# Supplementary Note: Side-chain changes in a minibinder against a clostridial sigma-24 subunit

The target was the RNA polymerase sigma-24 subunit (ECF subfamily) from *Clostridium*, possibly a single domain of it.

Target sequence: MINKDNFIEGLKCKDLKALDYLVDNYSDLGLKVSFSVLNNRQLSEECTNDVLLKVWDNIAFFKGSSEDFGKWFAVITKRQAIDILRREKRHSNRLELKEDLAYSNCDNVFEEVHKKLQEEALKSNLEMLDEDSKEIIVRRYLKEESLDEISANLGINKSAISNRLLRIRKKLKHVFMGGKL

Starting binder, the first reference: SLANRILLEIFMVLLESPPTDDPEGQKRELTRFFAEKYGVDEEDVEILAEKAMKGFRGVMRQTASFAAQ

The two are predicted to dock like this:
């Protein structure tokens, strides 16, 4: 007779009656723990079945008493459920992104950015730039000069040019963060 | 949409990044980072990285045009 006191040894000996005991007495715990993470009956059943098979395959490494088994089973069930949840999120993200790209659902993002740049907040920030910073951004983005070319033409080292361009970029970020995009 | 979120996040990273003369390397780094972050395909993120880098250049050109006035 397989019971609470001997089913773990039965599992170690690969006794199928011990597997029946495990399924009969721990499936509800497996489902409860899985459902608390997955909130999905079909995935919870998958998770529970995976864990029951893991126990069958790996019970030789369990070192606790029968009183410790339920806690151990719940821990591995929760870990399995979290792994399944992460897998499902990645699959959902892949599908959403492919759909977004197929329907061009991102084409208008920069229309709002360009509108915001035409507003008064940007003009007031640009009026505070010194003449060197204005010349650098014009050379970089309108005249398309490299950092080396700007350095040679203005007699300013590349590190100073990069720092000034970075400060302008950060001012633009404050403009965008100050108004919601 | 997830595409809008990724696109905007790439744009914000570009605003915090120092200028570079290696745009292909920058695109590759952004693509790898966001593909891993969201668990999505790199080829899909590369499309967004290209759009973000082109949009960023347009933003900087508009800024430079205002500064030239």
């Amino acid at each position: 007779m397989i019971n609470k006191d001997n089913f773990i040894e039965g599992l170690k000996c690969k006794d199928l009656k011990a597997l029946d005991y495990l399924v009969d007495n721990y499936s509800d715990l497996g489902l409860k723990v899985s459902f608390s993470v997955l909130n999905n009956r079909q995935l919870s059943e998958e998770c529970t079945n995976d864990v029951l098979l893991k126990v069958w395959d790996n019970i030789a490494f369990f070192k606790g008493s029968s009183e410790d088994f339920g806690k151990w089973f719940a821990v591995i069930t929760k870990r399995q459920a979290i792994d399944i949840l992460r897998r499902e999120k990645r699959h959902s993200n892949r599908l959403e992104l492919k759909e977004d790209l197929a329907y061009s659902n991102c084409d208008n993002v920069f229309e709002e950015v360009h509108k915001k740049l035409q507003e008064e907040a940007l003009k007031s920030n640009l009026e505070m730039l010194d003449e060197d910073s204005k010349e650098i951004i014009v050379r970089r983005y309108l005249k398309e000069e490299s950092l080396d070319e700007i350095s040679a033409n203005l007699g300013i080292n590349k590190s100073a040019i990069s720092n000034r361009l970075l400060r302008i970029r950060k001012k633009l970020k404050h403009v965008f963060m100050g108004g919601k995009l | 949409s997830l595409a809008n979120r990724i696109l905007l996040e790439i744009f914000m990273v570009l605003l915090e990044s120092p200028p570079t003369d290696d745009p292909e390397g920058q695109k590759r780094e952004l693509t790898r980072f966001f593909a891993e972050k969201y668990g999505v395909d790199e080829e899909d993120v590369e499309i967004l990285a290209e759009k973000a880098m082109k949009g960023f250049r347009g933003v900087m050109r508009q800024t430079a045009s205002f500064a030239a006035q």

All structures and all effects on binding reported here were computed with a structure prediction model; none was measured.

## Tyr38Pro/Leu48Arg/Ala67Phe

Our reading of Tyr38Pro/Leu48Arg/Ala67Phe was a probable loss in affinity, and the reference stayed as it was. Tyr38, in the binder's helix 2, had made a backbone hydrogen bond to target Asn93, and Leu48, in helix 3, had packed against target Leu101. Pro38 and Arg48 kept neither contact. Phe67, also in helix 3, retained Ala67's contact with target Lys134 and added Leu126, Leu129 and Ile137. The binder's Leu2 also let go of target Asn93 and Glu96. The new aromatic packing presumably did not repay these losses, although the three changes were not separated.

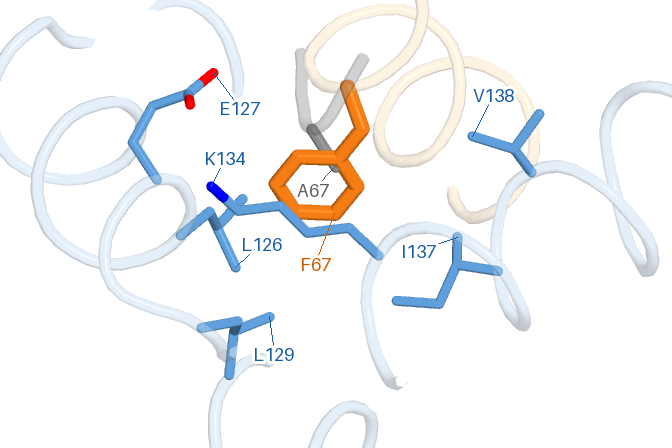
Close-up of the Ala67Phe change, with the old side chain in gray, the new one in orange and target residues including Leu126, Leu129, Lys134 and Ile137 in blue. In every panel, a dashed line is a polar contact in that particular model; the text goes by what most predictions agree on, which may be fewer bonds.

## Leu8Lys/Pro19Glu/Ser65Tyr

Versus the reference, the Leu8Lys/Pro19Glu/Ser65Tyr mutant was probably the stronger binder, and it became the new reference. Position 19 lies in the loop after helix 1. Pro19 had only packed against target Leu147, Ser162, Leu165 and Arg169. Glu19 formed salt bridges with target Arg140 and Arg169, a hydrogen bond to Tyr141 and a backbone hydrogen bond to Ser162, while still packing against Leu147, Ser162 and Leu165. In helix 1, Lys8 packed against target Val109 and Leu181; in helix 3, Tyr65 stayed at the margin near Leu142, as Ser65 had. A negative charge between two arginines is the likeliest source of the gain, but the mutant did not isolate it.

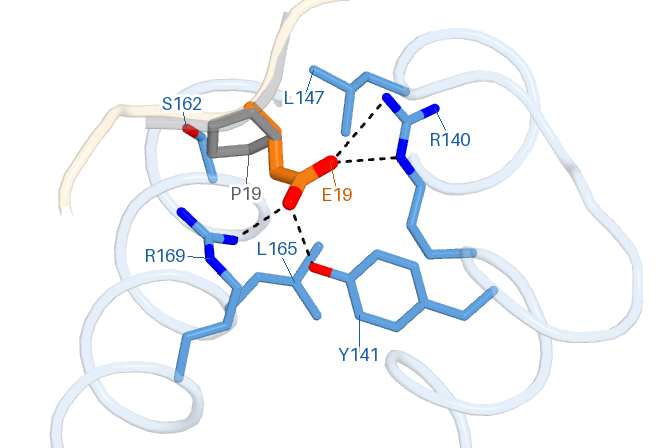
Close-up of the Pro19Glu change with target residues including Arg140, Tyr141, Ser162 and Arg169.

## Ala52Thr/Phe66Tyr

In summary, for Ala52Thr/Phe66Tyr and binding to the target, the predicted direction was neither up nor down, and the reference was retained. Both positions are in helix 3. Thr52 packed against target Phe110, which Ala52 had only grazed. Tyr66 kept all of Phe66's partners: target Glu119, Leu122 and Lys123. Elsewhere, the binder's Gln62 lost its packing against target Leu117. The tyrosine probably fitted because it preserved the aromatic ring.

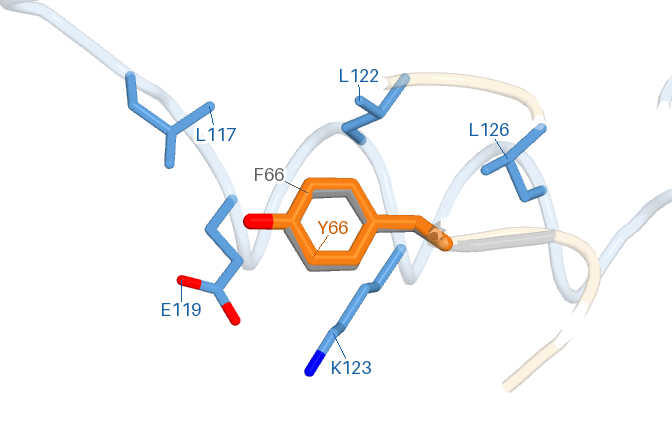
Close-up of the Phe66Tyr change with target residues including Glu119, Leu122 and Lys123.

## Ile6Thr/Met60Phe

From what the model indicated, Ile6Thr/Met60Phe likely had no effect on binding, and the reference was not replaced. Ile6, in helix 1, had been only marginally close to target Leu97, and Thr6 had no steady contact. In helix 3, Phe60 packed against the same target residues as Met60: Tyr141, Arg169 and Phe176. Small packing losses appeared at the binder's Leu15 and Arg61. Both side chains at position 60 are large and nonpolar, which probably explains why the exchange was tolerated.

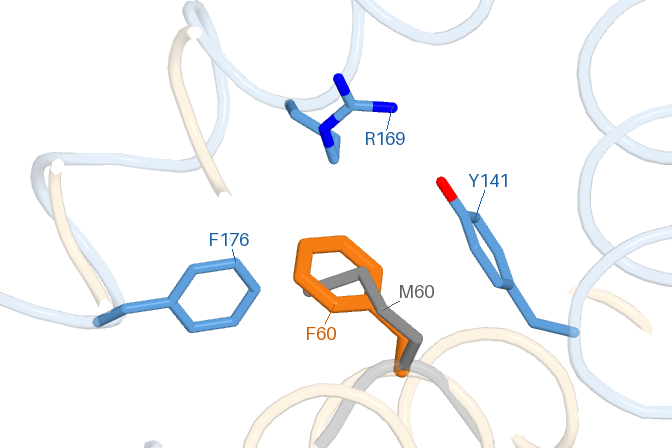
Close-up of the Met60Phe change with target residues Tyr141, Arg169 and Phe176.

## Met60Ile/Phe66Met

The Met60Ile/Phe66Met mutations were predicted to compromise affinity for the target, and the reference stood. Ile60 still packed against target Tyr141 but no longer against Arg169 or Phe176. Met66 gave up target Glu119 and Lys123, kept Leu122 and picked up Leu117 and Leu126. The binder's Glu19 also lost its backbone hydrogen bond to target Ser162. A shorter side chain at position 60 may have reached too little of the surface, though the change at position 66 could have contributed.

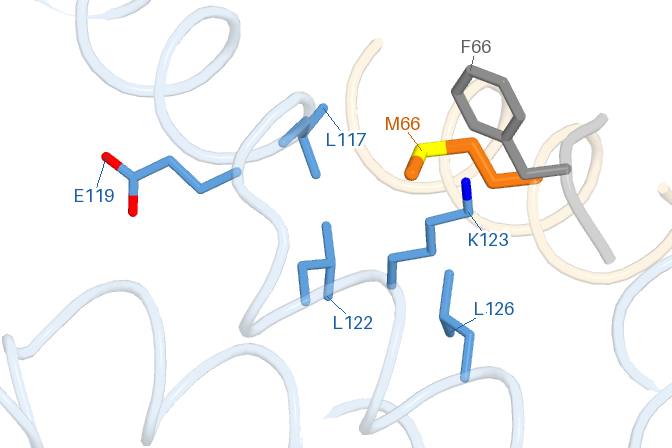
Close-up of the Phe66Met change with target residues including Glu119, Leu122, Lys123 and Leu126.

## Glu19Gln/Gln62Arg

For the Glu19Gln/Gln62Arg mutant, the computed strength of binding shrank, so the reference was kept. Gln19 preserved the hydrogen bond to target Tyr141 and the backbone hydrogen bond to Ser162, but both salt bridges, to Arg140 and Arg169, were gone. Arg62, in helix 3, made the same contacts as Gln62, a hydrogen bond to target His114 and packing against Leu117. A new salt bridge between the binder's Arg57 and target Glu144 did not offset the decline. Glutamine is close to glutamate in size but uncharged, so the missing charge was a plausible cause.

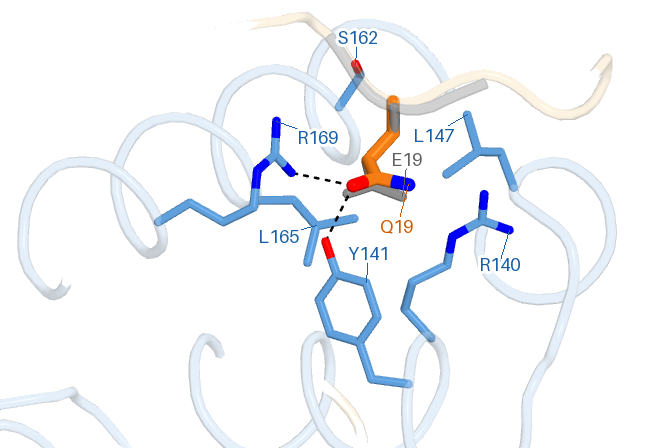
Close-up of the Glu19Gln change with target residues including Arg140, Tyr141, Ser162 and Arg169.

## Ser1Arg/Val40Asp

Our reading of Ser1Arg/Val40Asp was probably no real difference in affinity, and the reference was unchanged. Val40, in the loop between helices 2 and 3, had packed against target Asn93, Arg94 and Leu97; Asp40 had no steady contact. Arg1, at the binder's start, came only marginally near target Glu99. Leu2 lost its contacts with target Asn93 and Glu96, while the binder's Arg57 and Arg61 gained salt bridges to target Glu144 and Asp57. These gains may have balanced the losses.

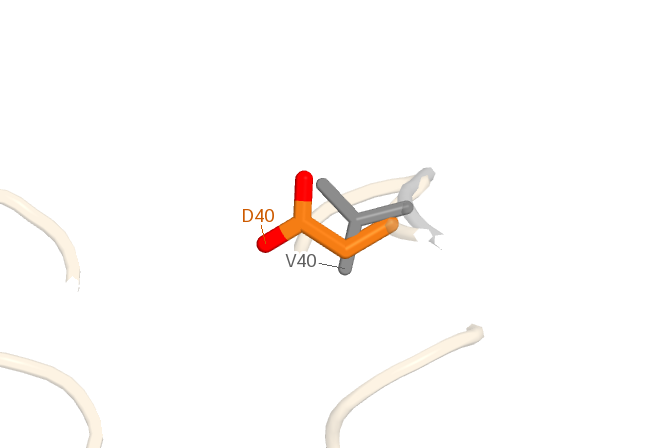
Close-up of the Val40Asp change, with the old binder laid onto the new pose and no target residue close enough to be drawn.

## Glu19Ile/Ala52Ser/Ala68Ile

Versus the reference, the Glu19Ile/Ala52Ser/Ala68Ile mutant was probably a much weaker binder, and it was not carried forward. Ile19 still packed against target Leu147, Ser162 and Leu165, and also against Arg169, but it lost both salt bridges, the hydrogen bond to Tyr141 and the backbone hydrogen bond to Ser162. In helix 3, Ser52 remained marginal at target Phe110, and Ile68 lay loosely near Val138 and Leu142. A nonpolar side chain could not answer the charge of the two arginines, which probably accounted for part of the loss.

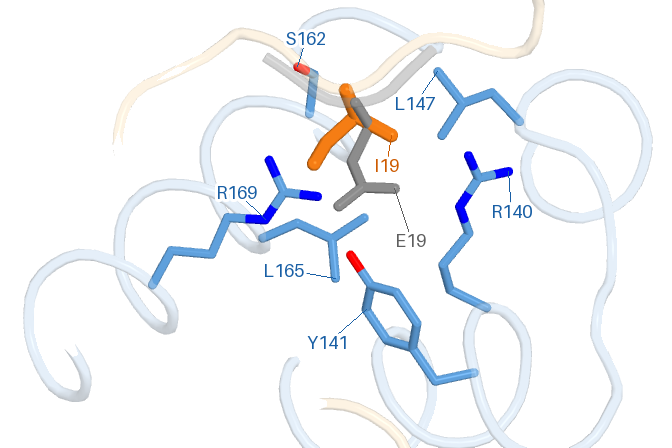
Close-up of the Glu19Ile change with target residues including Arg140, Tyr141, Ser162 and Arg169.

## Ser17Val/Ala68Ile

In summary, for Ser17Val/Ala68Ile and binding to the target, the predicted direction was downward, and the reference remained. Residue 17 sits in the loop just after helix 1, and Val17 kept Ser17's backbone hydrogen bond to target Arg169. Ile68 again lay loosely near target Val138 and Leu142. Farther off, the binder's Phe11 lost its packing against target Met177, and Glu19 lost its packing against Tyr141. The contacts at the two changed positions did not explain the result.

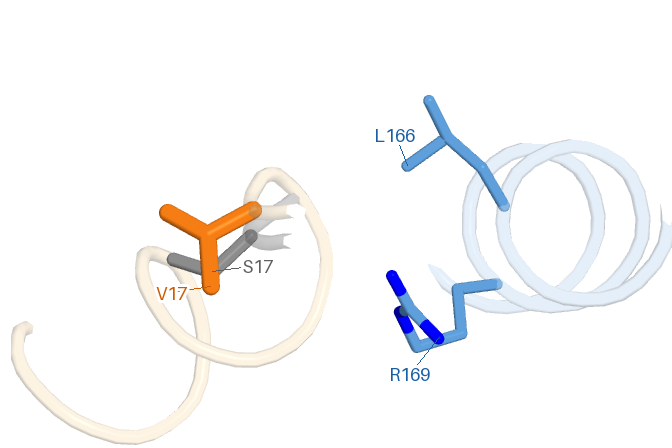
Close-up of the Ser17Val change with target residues Leu166 and Arg169.

## Met12Leu/Asp44Tyr

From what the model indicated, Met12Leu/Asp44Tyr likely enhanced binding, and this mutant became the new reference. In helix 1, Leu12 packed against target Met177 just as Met12 had. At the start of helix 3, Asp44 had packed against target Leu97 and Leu101 and formed a salt bridge with Lys98; Tyr44 had no steady contact. The binder's neighboring Asp41 also lost its salt bridges to target Arg94 and Lys98. The contacts did not account for the gain, and they even pointed the other way.

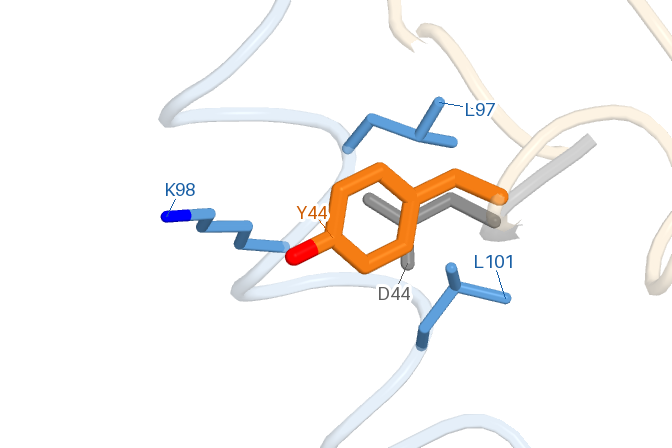
Close-up of the Asp44Tyr change with target residues Leu97, Lys98 and Leu101.

## Glu19Asp/Phe56Leu/Phe66Met

The Glu19Asp/Phe56Leu/Phe66Met mutations were predicted to compromise affinity for the target, leaving the reference in place. Asp19 kept the salt bridges to target Arg140 and Arg169 and the hydrogen bond to Tyr141, but lost the backbone hydrogen bond to Ser162 and the packing against Tyr141, Leu147 and Ser162. Leu56, in helix 3, made only marginal contact where Phe56 had packed against target Arg169. Met66 exchanged Glu119 for Leu126. All three side chains became smaller or lost an aromatic ring, so reduced packing was a reasonable, though unseparated, explanation.

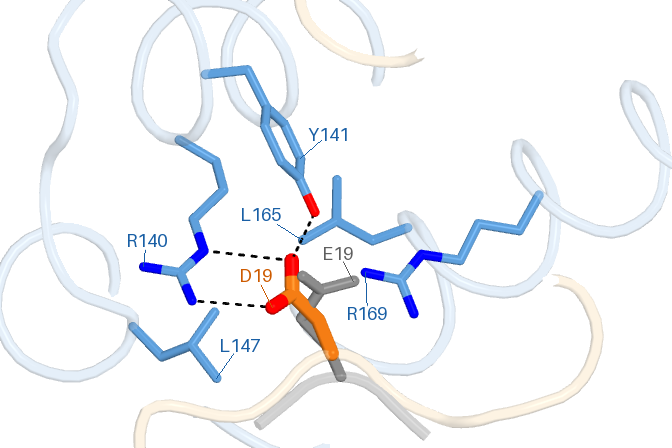
Close-up of the Glu19Asp change, with the old binder laid onto the new pose and target residues including Arg140, Tyr141, Leu165 and Arg169.

## Leu14Met/Thr63Pro

For the Leu14Met/Thr63Pro mutant, the predicted strength of binding shrank greatly, and the reference was retained. Met14, in helix 1, was as marginal to target Arg169 as Leu14 had been. Within helix 3, Pro63 kept target Leu126, lost Phe176 and gained Leu122 and Leu172. Contacts alone therefore did not explain so large a drop. Proline generally fits poorly inside a helix, which may have been the cause.

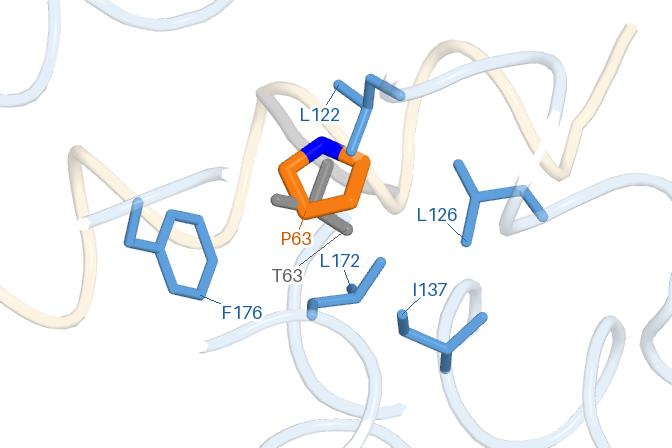
Close-up of the Thr63Pro change with target residues including Leu122, Leu126, Leu172 and Phe176.

## Leu2Glu/Met60Glu

Our reading of Leu2Glu/Met60Glu was a probable large loss in affinity, and the reference held. Position 2, in helix 1, had no steady contact before or after the change. Glu60 stayed packed against target Tyr141 and formed a salt bridge with Arg169, but gave up the packing against Phe176. The binder's Leu15 also lost its backbone hydrogen bond to Arg169. Placing a charge where a nonpolar side chain had met Phe176 probably cost more than the salt bridge returned.

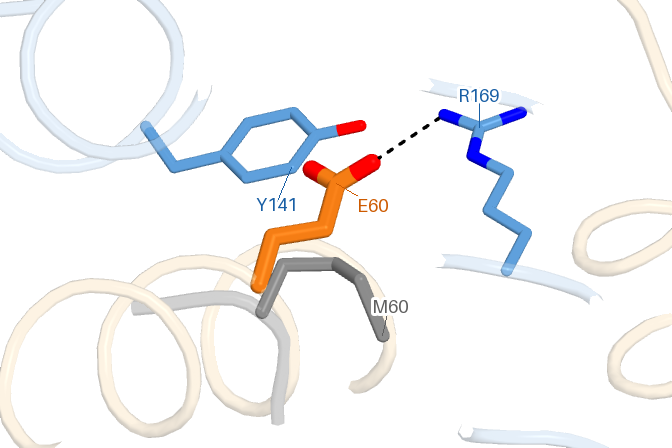
Close-up of the Met60Glu change, with the old binder laid onto the new pose and target residues Tyr141 and Arg169.

## Asn4Asp/Ser17Thr/Ala67Pro

Versus the reference, the Asn4Asp/Ser17Thr/Ala67Pro mutant was probably a far weaker binder, and it was set aside. In helix 1, Asp4 kept target Val109 and added Cys106. Thr17 kept the backbone hydrogen bond to Arg169. In helix 3, Pro67 exchanged target Leu126 for Ala121. The binder's Phe11 and Leu12 both lost target Met177, and Leu15 lost Phe176. This loosening of helix 1 matched the decline, but which change brought it about remained unclear.

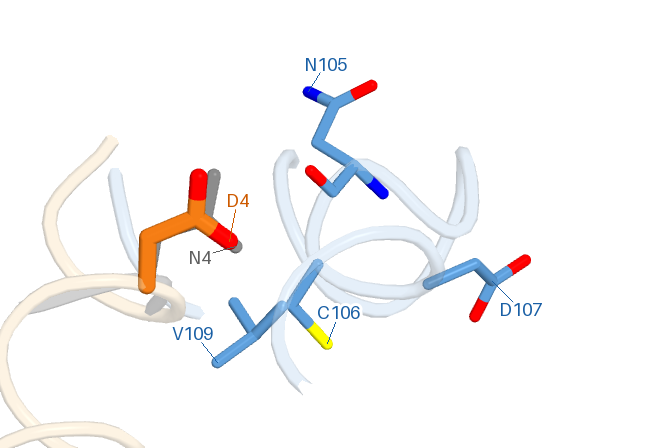
Close-up of the Asn4Asp change with target residues including Cys106 and Val109.

## Glu19Gln/Asp21Asn/Phe56Asp

In summary, for Glu19Gln/Asp21Asn/Phe56Asp and binding to the target, the predicted direction was steeply downward, and the reference was kept. Gln19 made hydrogen bonds to target Arg140 and Tyr141 but no salt bridge. Asp21, in the same loop, had formed a salt bridge with Arg140, a hydrogen bond to the backbone of Leu147 and packing against Ser146 and Leu147, despite lying close to the like charge of Asp148; Asn21 had no steady contact. Asp56 replaced Phe56's packing against Arg169 with a salt bridge. Removing two negative charges facing Arg140 probably weighed heavily.

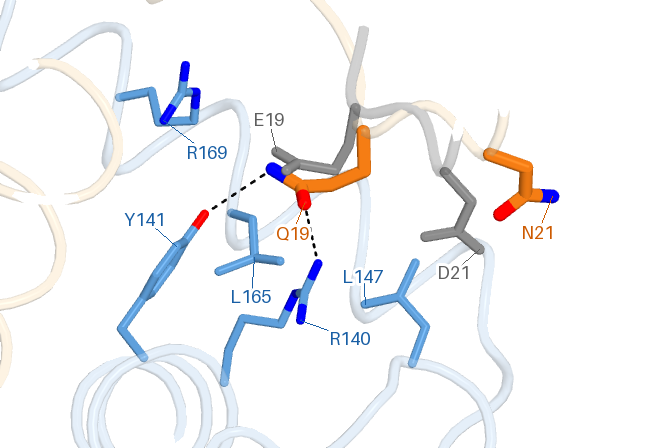
Close-up of the Glu19Gln and Asp21Asn changes, with the old binder laid onto the new pose and target residues including Arg140, Tyr141, Leu147 and Arg169.

## Glu19His/Val59Tyr

From what the model indicated, Glu19His/Val59Tyr likely diminished binding strongly, and the reference was unchanged. His19 made a hydrogen bond to target Arg140 and packed against Arg140 and Leu147, but the salt bridges and the contacts with Tyr141, Ser162 and Leu165 were gone. In helix 3, Tyr59 packed against target Leu172 instead of Phe176. Histidine lacks glutamate's negative charge, which probably contributed.

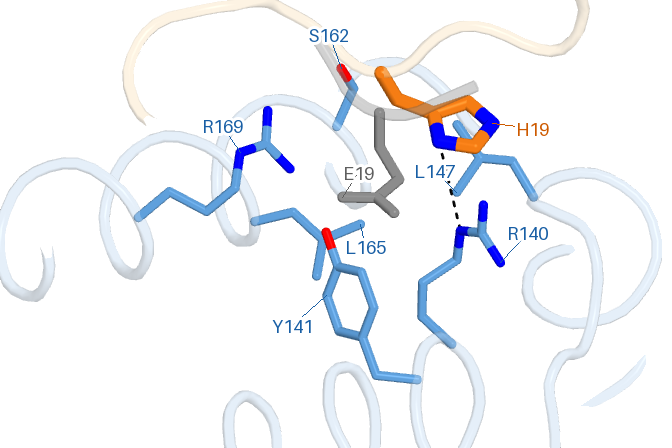
Close-up of the Glu19His change with target residues including Arg140, Tyr141, Leu147 and Arg169.

## Asp21Arg/Ile47Thr/Ala64Gly

The Asp21Arg/Ile47Thr/Ala64Gly mutations were predicted to compromise affinity for the target severely, and the reference was retained. The mutant's placement on the target was too uncertain for its new contacts to be read. In the reference, Asp21 had its salt bridge with target Arg140, Ala64 in helix 3 packed against Ile137, Tyr141 and Leu142, and Ile47 had no steady contact. Arg21 would have put a positive charge where a negative one had faced Arg140, a likely but unproven cause.

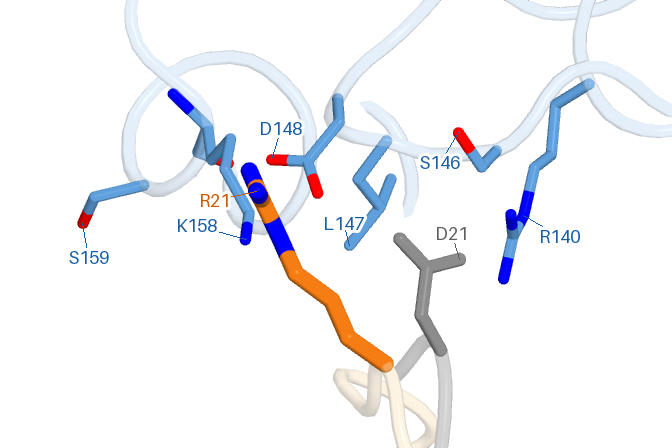
Close-up of the Asp21Arg change, with the variant laid onto the earlier design's pose and target residues including Arg140, Ser146, Leu147 and Asp148.

## Final design

The best design overall was the Met12Leu/Asp44Tyr mutant, which also carried Leu8Lys/Pro19Glu/Ser65Tyr. It was predicted to bind far better than the starting binder.

Final binder sequence: SLANRILKEIFLVLLESPETDDPEGQKRELTRFFAEKYGVDEEYVEILAEKAMKGFRGVMRQTAYFAAQ

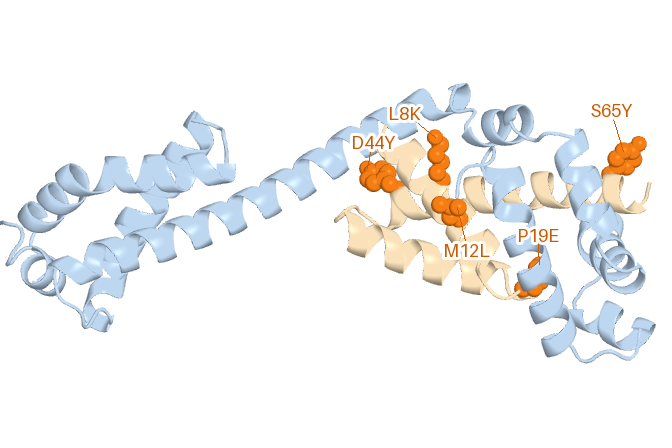
The whole final complex, with the target in pale blue, the binder in pale orange and the side chains that differ from the start shown as orange spheres.

## What this target wants from a binder

The predictions favored a negatively charged loop after helix 1. Glu19 faced target Arg140 and Arg169, and every mutant replacing it with Gln, Ile, Asp or His was predicted to be weaker. Aspartate kept the salt bridges but lost packing, so length seemed to matter as well as charge. Asp21 supported the same patch, and both mutants that changed it fell far. Other changes always came along, so these lessons are consistent rather than proven.

The second requirement was a nonpolar face on helices 1 and 3. Phe11, Leu12 and Leu15 met target Phe176, Met177 or both. At position 60, a large nonpolar side chain suited Tyr141, Arg169 and Phe176: Met and Phe appeared interchangeable, whereas Ile and Glu occurred in weaker mutants. At position 66, an aromatic ring was favored, with Tyr matching Phe and Met appearing only in weaker mutants. Phe56 is also best kept, with less certainty.

The predictions advised against proline within helix 3, and against changes at Ser17, where even substitutions that kept the backbone hydrogen bond to Arg169 came with losses. The region around target residues 93 to 101 seemed less demanding, since contacts there were lost in mutants that held steady or improved. The benefit of Met12Leu/Asp44Tyr remains unexplained and is better treated as an observation than as a rule.